# Designing a nanobody against a Spirochaetales stress responsive protein

Target, the stress responsive protein (possibly one domain of it): MISHNVFFELKNDSEEAVSKLISECHKYLKPIEGIIYFIAGSMHEEHDRDVNVRDYHVATHVTFRNQEAHDKYQIHPLHNEFAERNKDNWKSVRVFDWLPDYNC

Starting nanobody, numbered sequentially along the chain: QVQLQESGGGLVQPGGSLRLSCAASGDISKFLNEGWYRQSPGKQRELVATIWFYGYPYHVYSVKGRFTISRENAKNAWYLQMNSLKPEDTGVYYCHAVITASRESWGQGTQVTVSS

Backbone model:
């Protein structure tokens, strides 16, 4: 199992732009096969301790069953369309991939 | 129409190294994604490595730590450094680009052969 987390910092960070990107995540990314769990949302602005990373506006969390599902997601036509439609408003994109520890 | 041309393939002994290059006829700073695929004898073409426009390189597990994708926008080129080569790495290597969501391009392929 692989946890794939992406944090988008936007050039235009209006509530409308944030909401639009979240909607685009649901439209273009969520339907891609091989995803076990998908969630997208905005930064929680009330959490502002020094250890909180706050230089982003939208996050996605995608859990894949295995490496093959992740690889197919990366090259999927819907993933390409998501990127083409939205990239002009991305100031930075940071990715955190990690291995969930599920011992049976 | 973007044209891609691979170079750097050849015959190498196990444990050896090769560097593949892909030259593009267009401005690669505007591409969504660049990559390398390979086709081993009797198998379908498979992803080896890819790099997104925001600098996110990815390598499939079977080559991780041995192969490195890189990109040089000024030369309209990307590369695959292949170290610690194994016989199972033998195949035709294709460079690939996603220019837009509806446009992609492939190179013609370069043979890599790893044998004693």
């Amino acid at each position: 199992m692989i946890s794939h987390n992406v944090f988008f910092e936007l050039k235009n960070d209006s509530e409308e732009a944030v909401s639009k990107l979240i909607s685009e995540c649901h439209k273009y990314l969520k339907p891609i096969e091989g995803i076990i769990y998908f969630i997208a949302g905005s930064m929680h602005e009330e959490h502002d301790r020094d250890v909180n990373v706050r230089d982003y506006h939208v996050a996605t969390h995608v859990t894949f069953r295995n490496q093959e599902a992740h690889d197919k997601y990366q090259i999927h036509p819907l993933h390409n369309e998501f990127a083409e439609r939205n990239k002009d408003n991305w100031k930075s994109v940071r990715v955190f991939d990690w291995l969930p520890d599920y011992n049976c | 129409q973007v044209q891609l041309q691979e170079s750097g393939g050849g015959l190498v002994q196990p444990g050896g190294s090769l560097r593949l290059s892909c030259a593009a006829s267009g401005d690669i700073s505007k591409f969504l994604n660049e990559g390398w695929y390979r086709q081993s004898p009797g198998k379908q073409r498979e992803l080896v490595a890819t790099i997104w426009f925001y600098g996110y390189p990815y390598h499939v597990y079977s080559v991780k730590g041995r192969f490195t994708i890189s990109r040089e926008n000024a030369k309209n080129a990307w590369y695959l450094q292949m170290n610690s080569l194994k016989p199972e790495d033998t195949g035709v290597y294709y460079c690939h680009a996603v220019i837009t969501a509806s446009r992609e391009s492939w190179g013609q392929g370069t043979q890599v052969t790893v044998s004693s």

All structures and changes in binding here come from computation, not experiment.

## The target's helices

What does the nanobody's CDR1 substitution N33R do?

Prediction: Affinity increases, making this candidate the running best. N33 has no steady contact, whereas R33 lies against target I75 and hydrogen-bonds to its backbone and to target N80. Arginine's reach and multiple donors probably explain the gain, although some contacts elsewhere disappear.

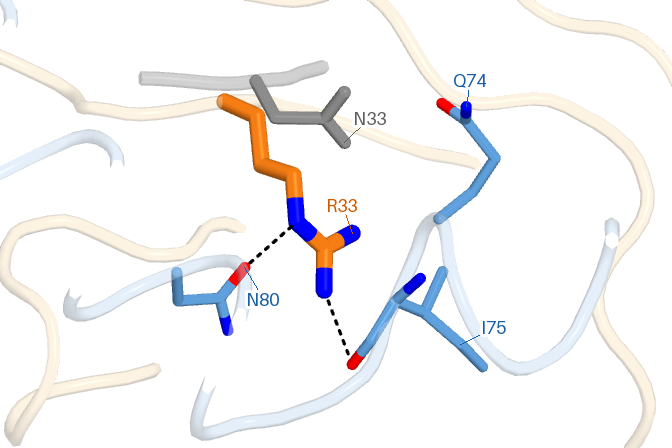
N33R near target Q74, I75 and N80, with the old side chain gray, the new one orange and the target blue. Dashes in these pictures mark polar contacts in a single prediction; the text goes by what most predictions agree on, which may be fewer bonds.

How does W52E in CDR2 fare alongside A101N in CDR3?

Prediction: The candidate scores far below the running best and cannot be placed reliably. W52 had hydrogen-bonded to target Q74 and touched H79, while A101 sat against target N80, E81 and E84. Losing the ring or crowding alanine's site could be responsible.

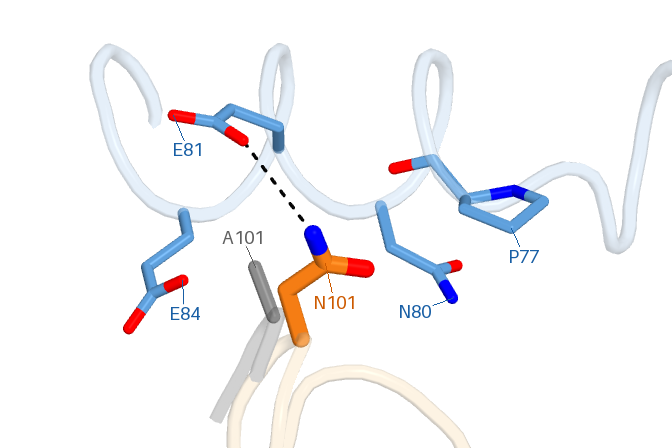
A101N beside target P77, N80, E81 and E84.

What about W52Q, with T100S in CDR3?

Prediction: Affinity decreases. Q52 hydrogen-bonds to target Q74 and its backbone but loses tryptophan's contact with target H79. Either residue at nanobody position 100 only grazes target E84. The missing ring is a plausible cause, though the substitutions are not separated.

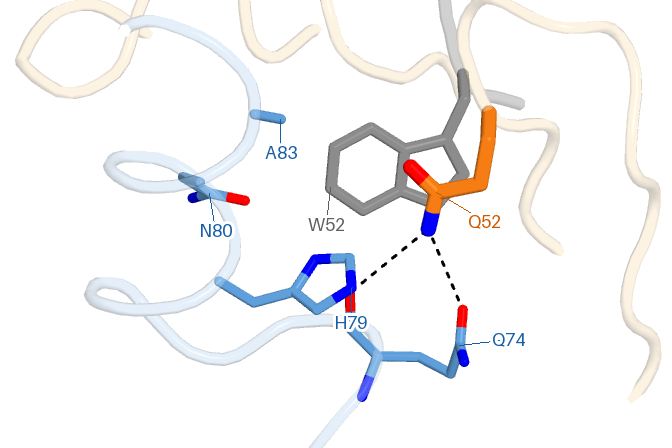
W52Q beside target Q74, H79, N80 and A83.

What happens with Y58Q in CDR2?

Prediction: This candidate scores above the running best and replaces it. Q58 still touches target D71 and Q74 but gives up tyrosine's hydrogen bonds to target Q67, H70 and D71. Nanobody Y56 gains contacts with target H4 and H70, so a smaller neighbor may let it settle better.

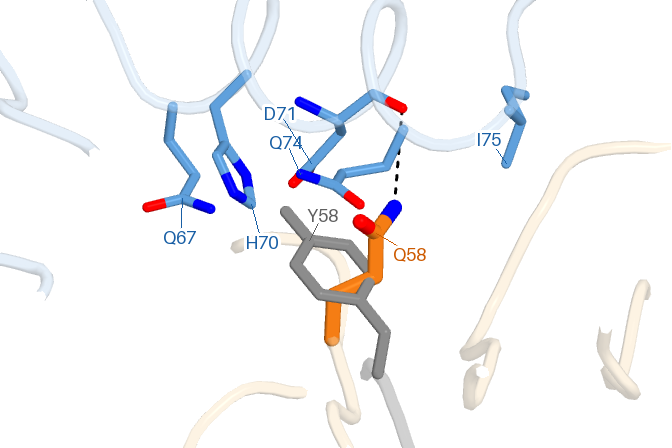
Y58Q beside target Q67, H70, D71, Q74 and I75.

## CDR3 and the area around target K87

Does the CDR3 charge reversal R103E matter?

Prediction: Affinity is essentially unchanged, and the running best stays. Neither side chain makes steady contact with the target, which probably explains the indifference.

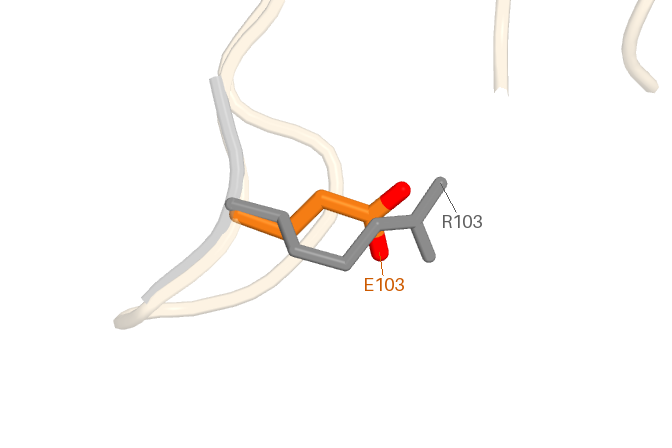
R103E, with no target residue close enough to draw.

What follows from F53L in CDR2?

Prediction: Affinity decreases sharply. F53 rests against target K87 and the loop residue W90, but leucine keeps only K87. Nanobody W52 picks up W90 while losing its hydrogen bond to target Q74. A broad aromatic face seems to suit this spot.

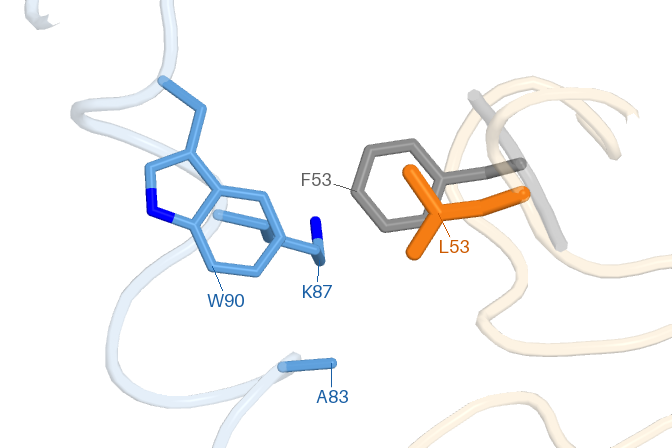
F53L beside target A83, K87 and W90.

How does the CDR1 substitution L32H fare with W52Y?

Prediction: The pair scores far below the running best, with no trustworthy bound arrangement. L32 had nestled against target N80, A83, E84 and K87, and W52 against target H79 and A83. Histidine is more polar than leucine and tyrosine smaller than tryptophan, so either could spoil the fit.

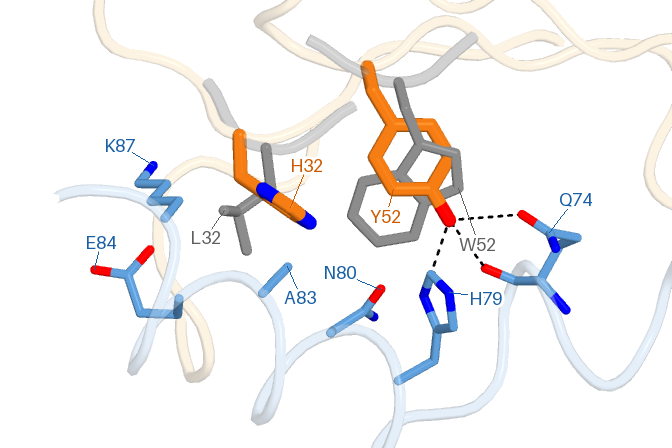
L32H and W52Y beside target Q74, H79, N80, A83, E84 and K87.

What does S102R in CDR3 bring?

Prediction: It scores level with the running best and is not kept. Serine brushes target E84, and arginine only skims E81 and E84. Opposite charges are nearby, but no steady salt bridge forms.

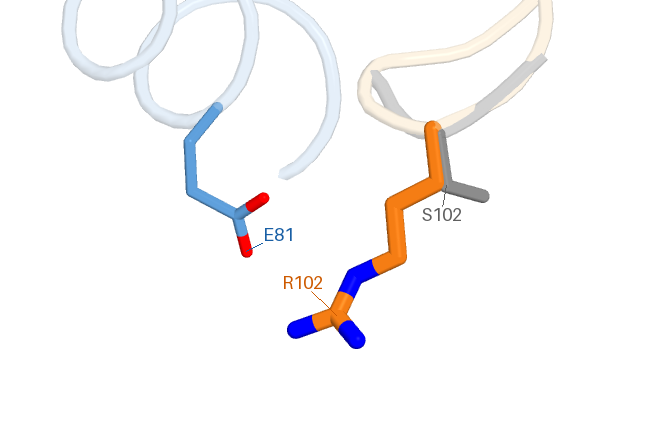
S102R near target E81.

## The target's strands and neighboring helices

What is the effect of Y56F in CDR2?

Prediction: Affinity decreases greatly. Y56 touches target H4, V95 and D97 on the strands and H70 and Q74 on the helical side, hydrogen-bonding to H70 and D97. Phenylalanine retains only the V95 contact, suggesting that the hydroxyl holds the whole ring in place.

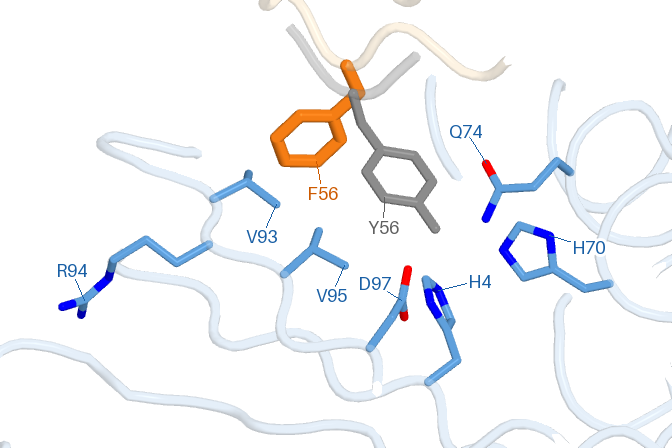
Y56F beside target H4, H70, Q74, V93, R94, V95 and D97.

How do R33K and T100I perform together?

Prediction: They score far below the running best. K33 keeps the hydrogen bond to target N80 but trades arginine's hold on target I75 for a bond to the Q74 backbone. I100, like threonine, hardly reaches target E84. Positive charge alone may not replace arginine, though I100 could share the blame.

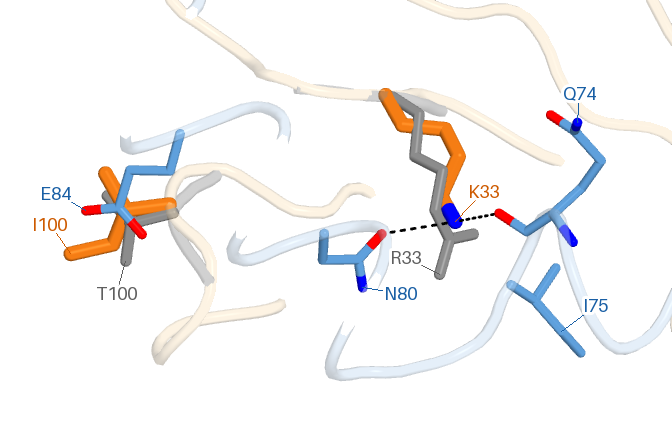
R33K and T100I near target Q74, I75, N80 and E84.

What comes of Q58N combined with I99P in CDR3?

Prediction: Affinity increases greatly, and both substitutions enter the running best. Where Q58 merely touched target D71 and Q74, the shorter N58 hydrogen-bonds to target Q67, H70 and D71. The backbone of nanobody H59 also bonds to Q67. Position 99 has no steady contact before or after, but proline might stiffen CDR3, so credit belongs to the pair.

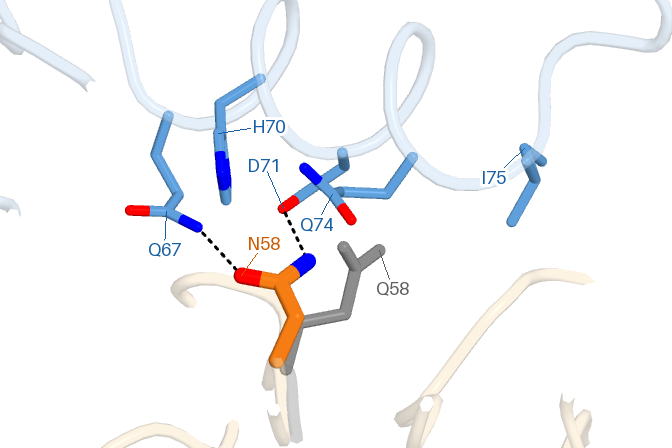
Q58N beside target Q67, H70, D71, Q74 and I75.

## Along the helical face

What happens when L32F accompanies A101R?

Prediction: The candidate scores far below the running best. F32 keeps leucine's contacts with target N80 and K87 but loses A83 and E84. R101 forms a salt bridge with target E84 yet loses alanine's contact with N80. Several hydrogen bonds elsewhere vanish, so added bulk at either site may shift the nanobody.

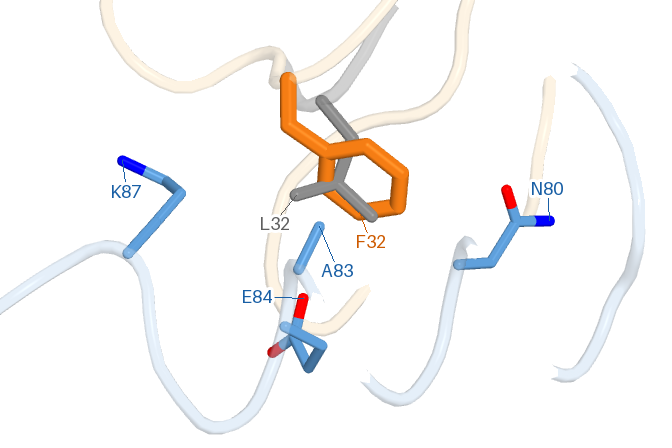
L32F beside target N80, A83, E84 and K87.

What does N58Y, restoring the starting residue, do?

Prediction: Affinity decreases steeply. Tyrosine hydrogen-bonds to target Q67 and D71 but lacks asparagine's bond to H70, and nanobody Y56 loses target H4. With P99 unchanged, this isolates position 58. As with Y58Q, the smaller residue appears to fit better.

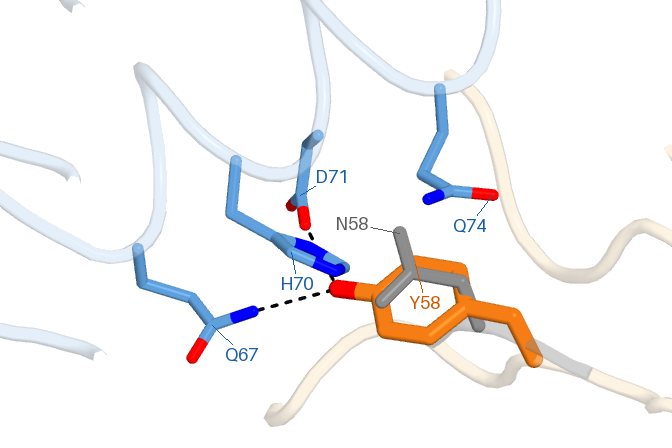
N58Y beside target Q67, H70, D71 and Q74.

How does L32K fare alone?

Prediction: It scores far below the running best, and its placement is uncertain. Leucine had lain against target N80, A83, E84 and K87. Lysine brings a charge near K87 and lacks leucine's branched shape, either of which might disrupt that fit.

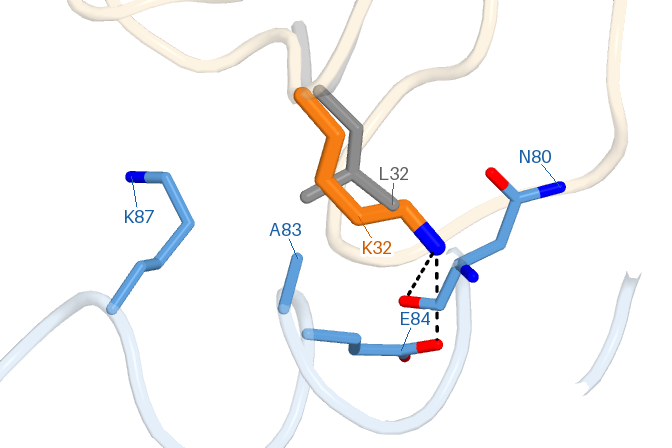
L32K beside target N80, A83, E84 and K87.

## From the strands to target W90

What results from R33H with Y56S?

Prediction: There is a large decrease in affinity. H33 keeps the hydrogen bond to target N80 but loses I75. S56 has no steady contact where tyrosine linked target H70 and D97, and nanobody N58 loses its bond to target Q67. Both shorter side chains may contribute.

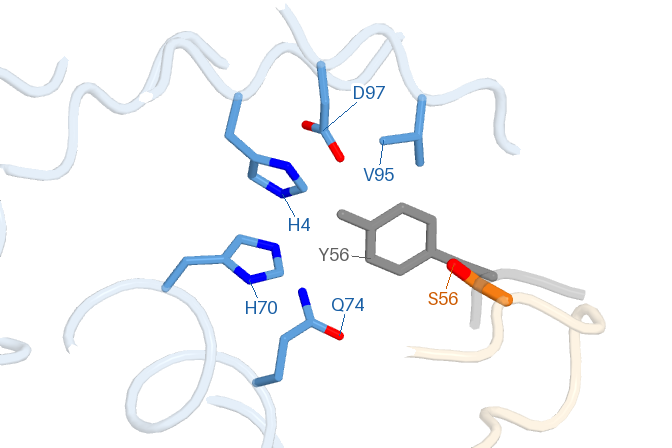
Y56S near target H4, H70, Q74, V95 and D97.

And what of F53I?

Prediction: This candidate scores far below the running best. Like leucine, isoleucine touches target K87 but misses phenylalanine's other partner, W90, and hydrogen bonds elsewhere are lost. Hydrophobicity without the ring seems insufficient.

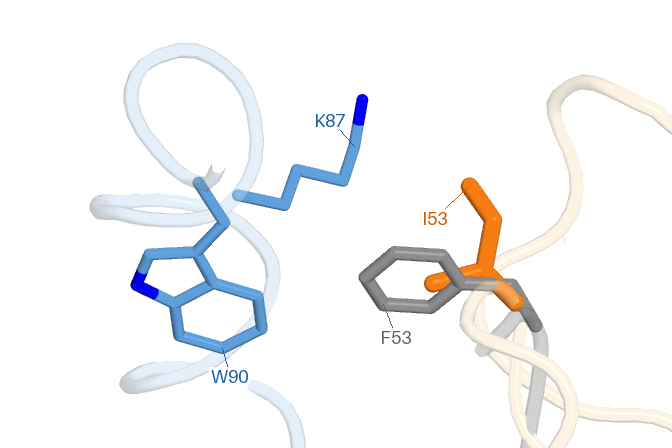
F53I beside target K87 and W90.

## What the target wants from a binder

The best design overall carries N33R, Y58N and I99P. It scores far above the start in predicted binding, with a confidently modelled interface.

Final nanobody: QVQLQESGGGLVQPGGSLRLSCAASGDISKFLREGWYRQSPGKQRELVATIWFYGYPNHVYSVKGRFTISRENAKNAWYLQMNSLKPEDTGVYYCHAVPTASRESWGQGTQVTVSS

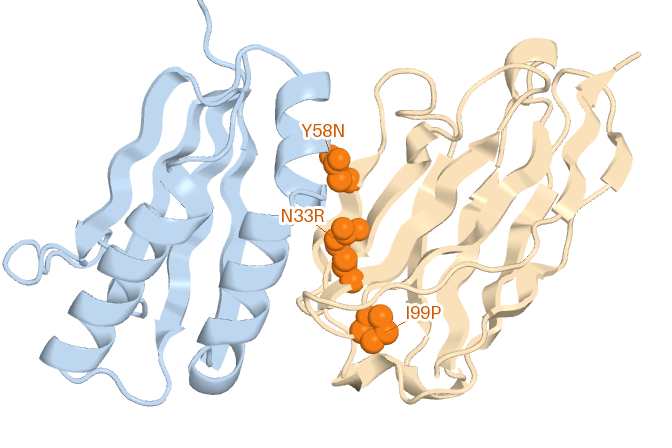
The final complex, with the target pale blue, the nanobody pale orange and side chains that differ from the start as orange spheres.

The predictions favor an interface carried largely by CDR1 and CDR2. They prefer aromatic nanobody residues at positions 52, 53 and 56: tryptophan against target Q74 and H79, phenylalanine against target K87 and W90, and tyrosine with its hydroxyl bonding to target H70 and D97.

Along the helices, they favor leucine at nanobody position 32, arginine at 33 to reach target I75 and N80, and a short amide at 58 for target Q67, H70 and D71. Nanobody W52 and A101 seem worth keeping, though both were changed only in paired substitutions, and P99's own contribution is unknown.

The predictions argue against lysine at nanobody position 32, aliphatic replacements at 53, removing the hydroxyl at 56, and tyrosine's bulk at 58. The charge changes tried at positions 102 and 103 make little predicted difference.